Side-chain changes in a minibinder against cytochrome c553

This site on cytochrome c553 from Gammaproteobacteria is largely nonpolar, built from valine, alanine, proline, leucine and aromatic side chains. A binder has to cover these closely while accommodating exposed backbone groups and a nearby lysine and aspartate. All structures and binding effects described here are inferred by computation, not observed.

Target sequence: MHKWIYLLPLLVAAWGHQAKAADIEAGQAKAVVCAACHGVAGKAMLPNYPHLAGQQPAYLLKQLKAFKDGSRQEPLMAPFMVPLTEADMENLAAYYSSLR

Starting binder, 93 residues: QSMLEHQVFQLEYLLSLLENPKYDNNPELKNMIMEIFIALMKHIFKSFIAEYGDKEAKKLKKQFKKAHKKGDAKEMMKIGKKLTKVLKKALAQ

A model of the two together, with the target as the first chain:
Amino acid sequence: MHKWIYLLPLLVAAWGHQAKAADIEAGQAKAVVCAACHGVAGKAMLPNYPHLAGQQPAYLLKQLKAFKDGSRQEPLMAPFMVPLTEADMENLAAYYSSLR
Amino acid sequence: QSMLEHQVFQLEYLLSLLENPKYDNNPELKNMIMEIFIALMKHIFKSFIAEYGDKEAKKLKKQFKKAHKKGDAKEMMKIGKKLTKVLKKALAQ
């Protein structure tokens, strides 16, 4: 009966690969690919590129998903969306929204 | 700035990230950067060849497809550098 008790916590942990709450450090690590256009710390260096710093996280996530699924089209953004997962987009949105 | 100027900038930036040893111990991030680079290369080949009909770009596209099938990251990056030179030549005209 002790073996069942050990297996239950282990199985929950293994199957409980829950989507992490948004992870700002993970977002910051992947933001390196965004920084060329949107600037270090989310402040764009060029007038045609939007600042990302301090934008609402739900808005940023909505826009990332729209670029990813093609409902918002921008040829310069499209290649950058290809490998991004849902977790990546959540983490990037959390990172940029946390900046001032 | 023209679309081509932005694409040259993006390509040079991604190549610089792929060559930076800082990312060698973060394979998830380096794989993501490589995936973005591949997507950008495909997009540039499509748009640049359609706009300019460039013979060298057509040759590089064939070589890139082969390198991608082989998983030859070094060859793909070498082709990226060659394409950058082709794009810069077009910008200078």

The starting binder engages the site with two helices. On helix 1, His6 hydrogen-bonds to target Tyr49, while Gln10 and Tyr13 bond to the backbone of target Leu76 and Val32, respectively. Helix 2 lies across target Val33, Pro79, Phe80 and Pro83. Changes always refer to binder residues, and each round is compared with the baseline, the best design up to that point.

Round 1. F9S+Q10R+I36V is predicted to weaken binding greatly. Binder Phe9 originally touches target Ala36, and binder Gln10 and Ile36 both meet target Phe80. The variant cannot be placed reliably. A long, charged arginine may disrupt the backbone hydrogen bond of Gln10, but its effect cannot be separated from the others.

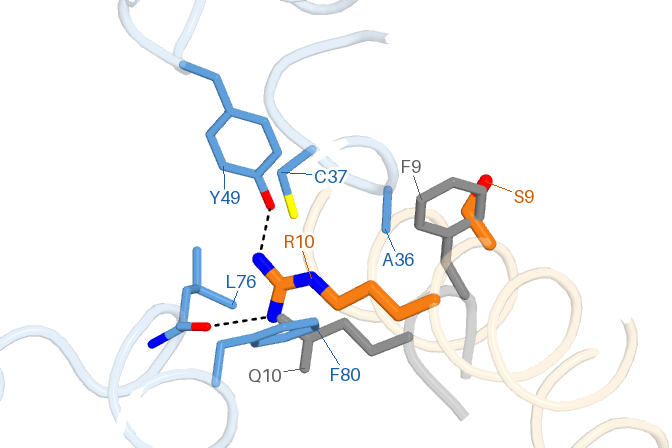
Q10R and F9S near target Ala36, Leu76 and Phe80, with old side chains in gray, new ones in orange and target residues in blue. The close-ups each come from a single predicted structure, whose polar contacts are dashed; a bond that most other predictions lack is treated as absent in the text.

Round 2. M3V+L40E+H43I leaves the modelled hold looser than that of the baseline. Binder Met3 had covered target Pro75 and Leu76, and binder Leu40 and His43 had covered target Pro79. Their replacements only graze the target, the binder shifts, and its His6 and Gln10 lose their hydrogen bonds. A carboxylate facing a nonpolar proline ring is one plausible cause.

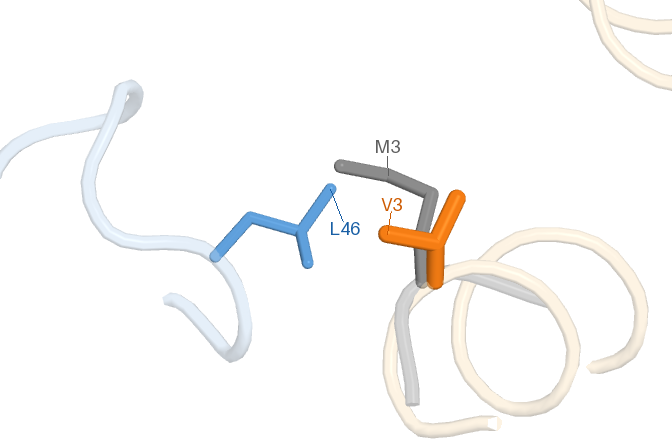
M3V near target Leu46, with the old binder laid onto the new pose.

Round 3. With L17Y+L29R+I36T, predicted binding worsens sharply. The binder's two leucines had rested against target Val32, and its Ile36 against target Val33, Phe80 and Pro83. No dependable arrangement emerges for the variant, perhaps because more polar side chains suit this hydrophobic surface poorly.

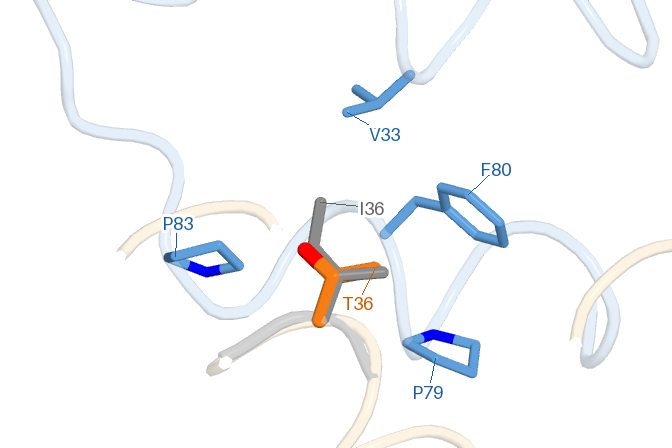
I36T near target Val33, Phe80 and Pro83, with the variant laid onto the earlier pose.

Round 4. The binder is altered by F9H, and its computed grip stays about the same. On helix 1, phenylalanine's contact with target Ala36 gives way to histidine's glancing approach to target Leu46. The original contact therefore appears dispensable. The change is not kept.

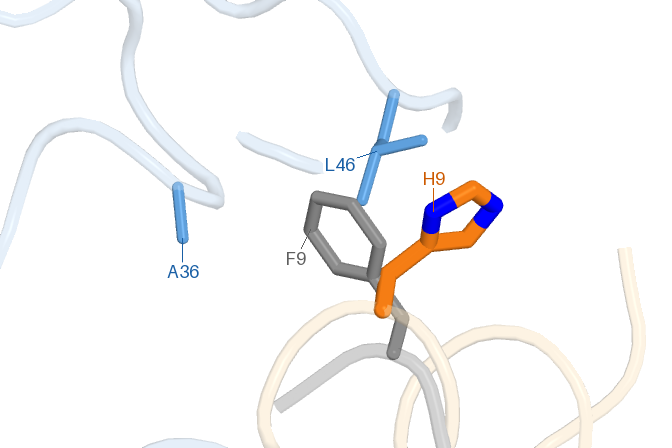
F9H with target Ala36 and Leu46.

Round 5. What I36W does to predicted binding is weaken it. Tryptophan retains isoleucine's partners, reaches target Lys30 and Leu84, and hydrogen-bonds to the backbone of target Phe80. However, binder Glu28 loses its salt bridge to target Lys30, and binder Met32 leaves target Val33. The bulky ring may unsettle its neighbors on helix 2, so additional contacts need not mean a better fit.

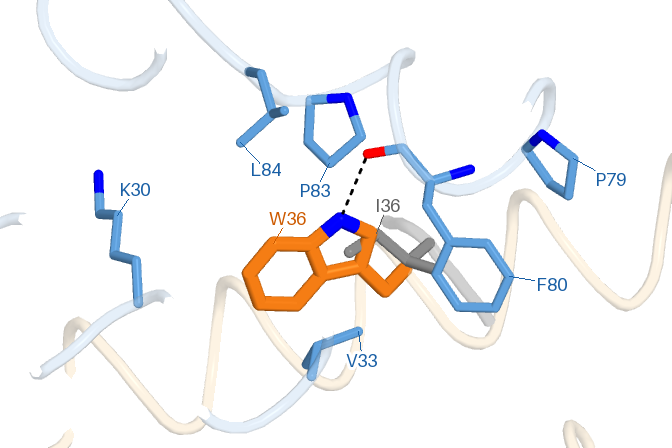
I36W among target Lys30, Val33, Phe80, Pro83 and Leu84.

Round 6. F48V leaves the modelled hold tighter. Neither residue at this helix 2 position touches the target consistently, so the contacts do not explain the gain. An effect on the binder's own packing is possible. This variant becomes the baseline.

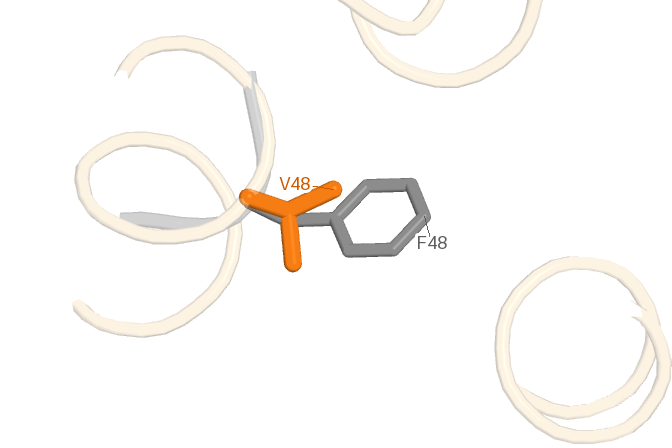
F48V, with no target residue close enough to be drawn.

Round 7. Under L14F+E28H+E35D, computed binding becomes much worse. In the baseline, binder Leu14 meets target Phe80, binder Glu28 pairs with target Lys30, and binder Glu35 lies against target Pro83. The variant's placement is uncertain. Crowding by the larger residue at position 14 could contribute, though no change is isolated.

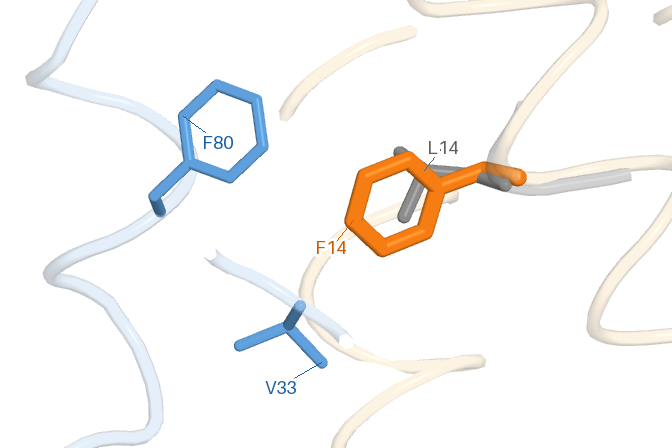
L14F with target Val33 and Phe80.

Round 8. The binder receives H6Q+Y13V+E28D, and its predicted grip is essentially unchanged. Binder Gln6 preserves the hydrogen bond to target Tyr49, and binder Asp28 the salt bridge to target Lys30. Binder Val13 still touches target Ala36 but lacks the hydroxyl to bond with the backbone of target Val32. New packing by binder Tyr23 and Ile33 may compensate. The baseline stands.

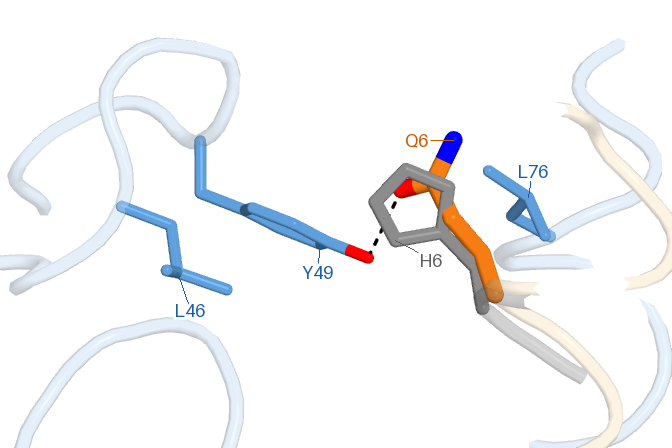
H6Q with target Leu46, Tyr49 and Leu76.

Round 9. L14I+Y23R+E35R is expected to weaken binding severely. The replaced residues had contacted target Phe80, Val32 (marginally) and Pro83, respectively, and no trustworthy complex is obtained. Altered branching at position 14, or arginines beside nonpolar groups, might be responsible.

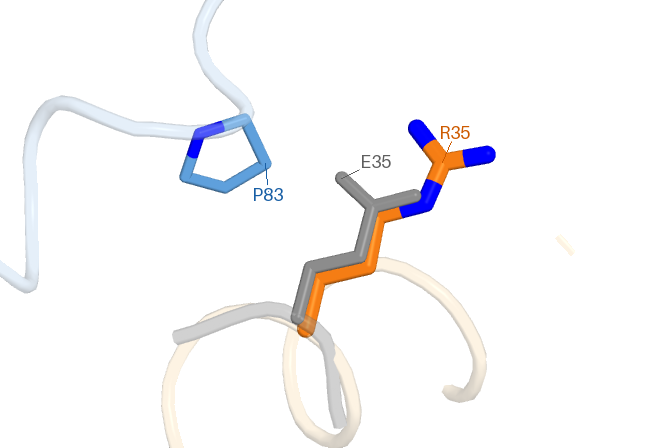
E35R beside target Pro83.

Round 10. Q10W+Y23W+A39W leaves the computed hold far looser. Binder Gln10 had bonded to the backbone of target Leu76, and the small binder Ala39 had fitted against target Pro79 and Val82. The new contacts cannot be assigned with confidence. Tryptophan may be too large for these positions, while its effect at the peripheral loop position 23 is unclear.

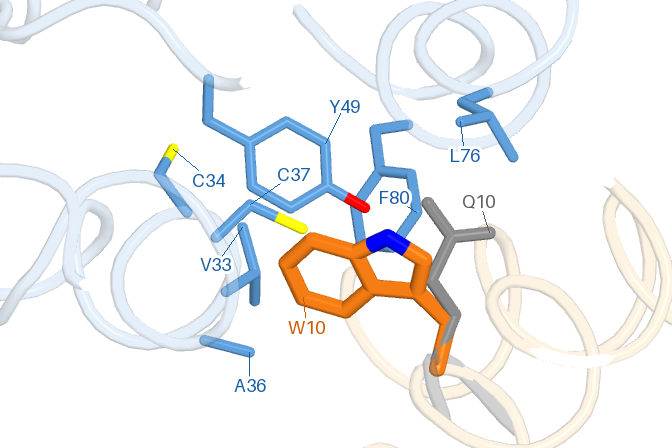
Q10W near target Cys37, Tyr49, Leu76 and Phe80, with the variant laid onto the earlier pose.

Round 11. With M3E+L29I+L40W, modelled binding worsens greatly. Binder Trp40 extends beyond target Pro79 to target Leu76 and Phe80, but binder Glu3 loses target Pro75, and binder Ile29 exchanges target Lys30 and Val32 for target Ala29. Binder Gln10 also loses its backbone hydrogen bond. Wider coverage by tryptophan apparently cannot offset the disruption along helix 1.

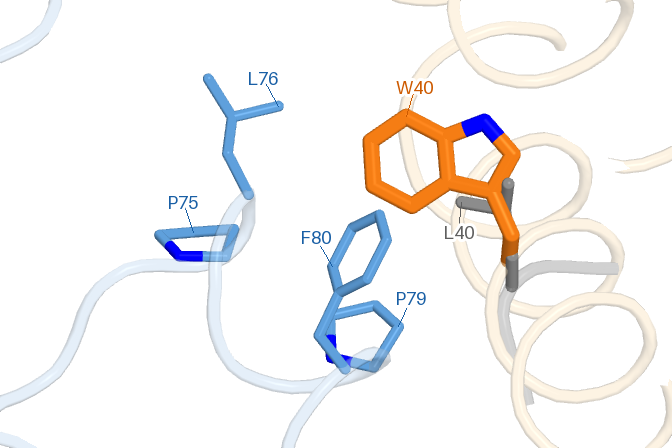
L40W with target Pro75, Leu76, Pro79 and Phe80.

Round 12. The binder is altered by Y13L+N26D+H43Q, which keeps its expected grip roughly as it was. Binder Leu13 retains target Ala36 but gives up the bond to target Val32, again suggesting that tyrosine is optional. Binder Gln43 stays on target Pro79 and bonds to the backbone of target Pro75, while loop position 26 makes no lasting contact. These changes are not carried forward.

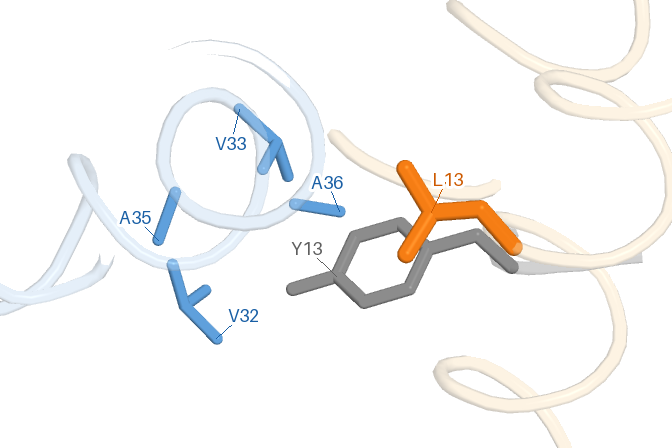
Y13L with target Val32, Val33, Ala35 and Ala36.

Round 13. E28K+L29F+M32V weakens predicted binding by a large margin. All the original residues contact target Lys30, and binder Met32 also spans target Val33 and Pro83. The variant has no well-defined position on the target. Lysine may repel target Lys30, and valine may be too short to replace methionine.

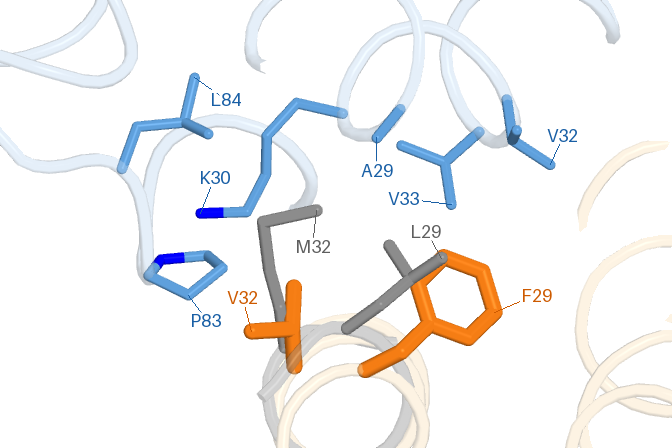
M32V and L29F near target Lys30, Val32, Val33 and Pro83.

Round 14. M3L+D54S+V86A leaves the predicted hold tighter. Binder Leu3 contacts target Pro75 and Leu76, whereas the baseline methionine reaches only the proline. Leucine plausibly fits this nonpolar loop better, although binder positions 54, in a loop, and 86, on helix 4, could contribute without steady target contact. All three changes enter the baseline.

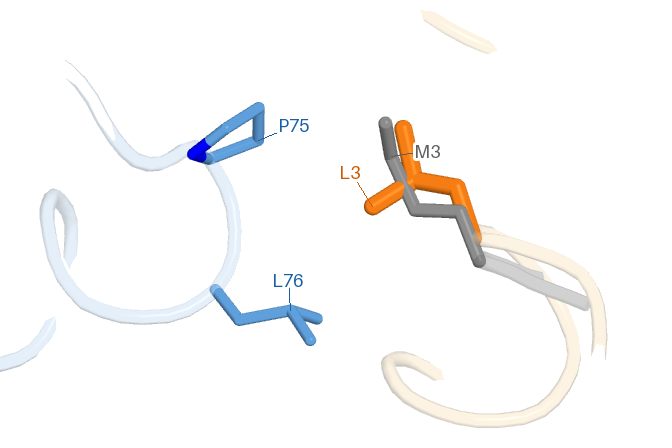
M3L with target Pro75 and Leu76.

Round 15. With Q1M+M32F+H43A, computed binding improves. Binder Phe32 keeps methionine's contacts with target Lys30, Val33 and Pro83 and adds target Leu84. Binder Ala43 only brushes target Pro79, and position 1 has no stable contact. Broader hydrophobic coverage by the ring is a likely but unisolated cause. The gain comes despite loss of the salt bridge from binder Glu28, and the variant becomes the baseline.

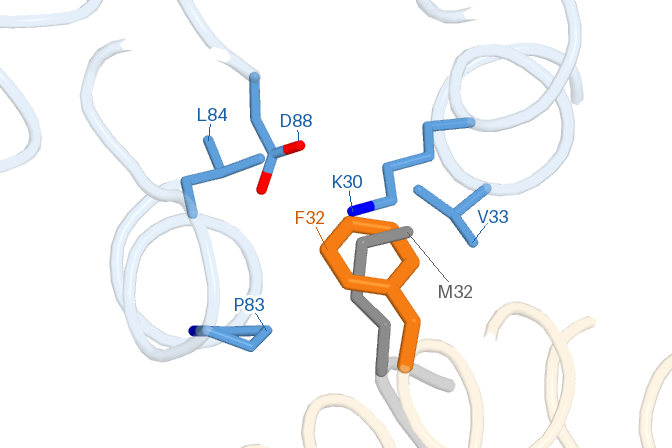
M32F among target Lys30, Val33, Pro83 and Leu84.

Round 16. The binder receives F9L+E35S+I36V, and its modelled grip loosens. Binder Leu9 loses target Ala36, whereas binder Ser35 and Val36 retain their predecessors' partners. Since round 4 tolerates the former loss, the smaller side chains may fill the space around target Pro83 less well, but the contacts do not settle this.

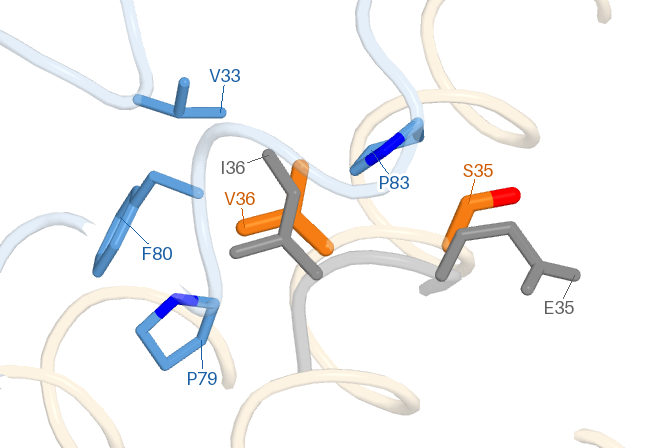
I36V and E35S near target Val33, Phe80 and Pro83.

Round 17. H6I+L14W+I36F is predicted to weaken binding drastically. Isoleucine cannot reproduce the hydrogen bond from binder His6 to target Tyr49, and larger rings replace the aliphatic residues against target Phe80. Lost bonding and crowding are both plausible, but the variant yields no reliable structure of the complex.

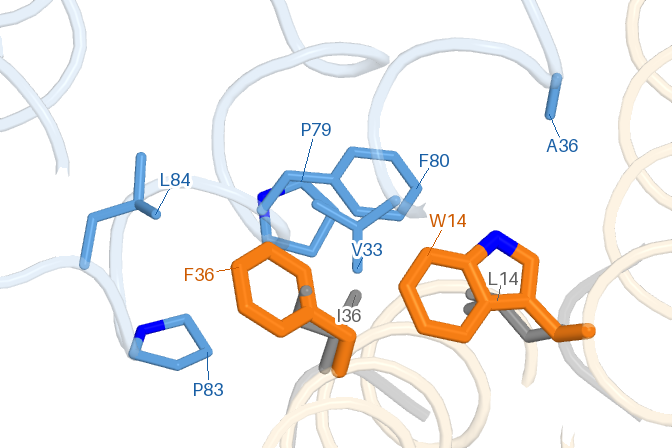
I36F and L14W near target Val33, Ala36, Phe80 and Pro83.

The best design is that of round 15, carrying Q1M+M3L+M32F+H43A+F48V+D54S+V86A. Its predicted binding is far better than that of the starting binder, and its interface is modelled with confidence.

Final sequence: MSLLEHQVFQLEYLLSLLENPKYDNNPELKNFIMEIFIALMKAIFKSVIAEYGSKEAKKLKKQFKKAHKKGDAKEMMKIGKKLTKALKKALAQ

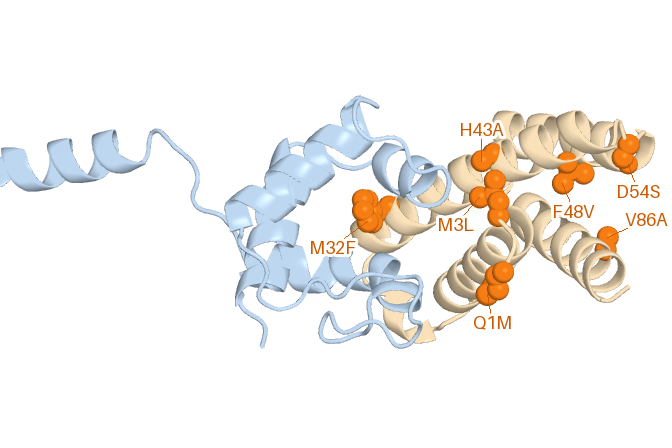
The final complex, with the target in pale blue, the binder in pale orange and side chains that differ from the start as orange spheres.

The predictions favor a closely fitted hydrophobic face over target Val33, Pro79, Phe80 and Pro83. On the binder, this means aliphatic Leu14, Ile36 and Leu40, a small Ala39, and an aromatic Phe32 that extends to target Leu84. Binder Leu3 covers target Pro75 and Leu76. The favored polar anchors are binder Gln10, against the backbone of target Leu76, and histidine or glutamine at binder position 6, against target Tyr49. Most of these preferences are inferred from combined changes.

Binder positions 9, 13 and 43 appear more permissive, the salt bridge to target Lys30 seems optional, and changes outside the interface, such as F48V, can help. The predictions disfavor tryptophan at binder position 36, along with combinations that shrink that residue, add bulk around target Phe80, replace binder Gln10 or bring new charges onto the nonpolar face.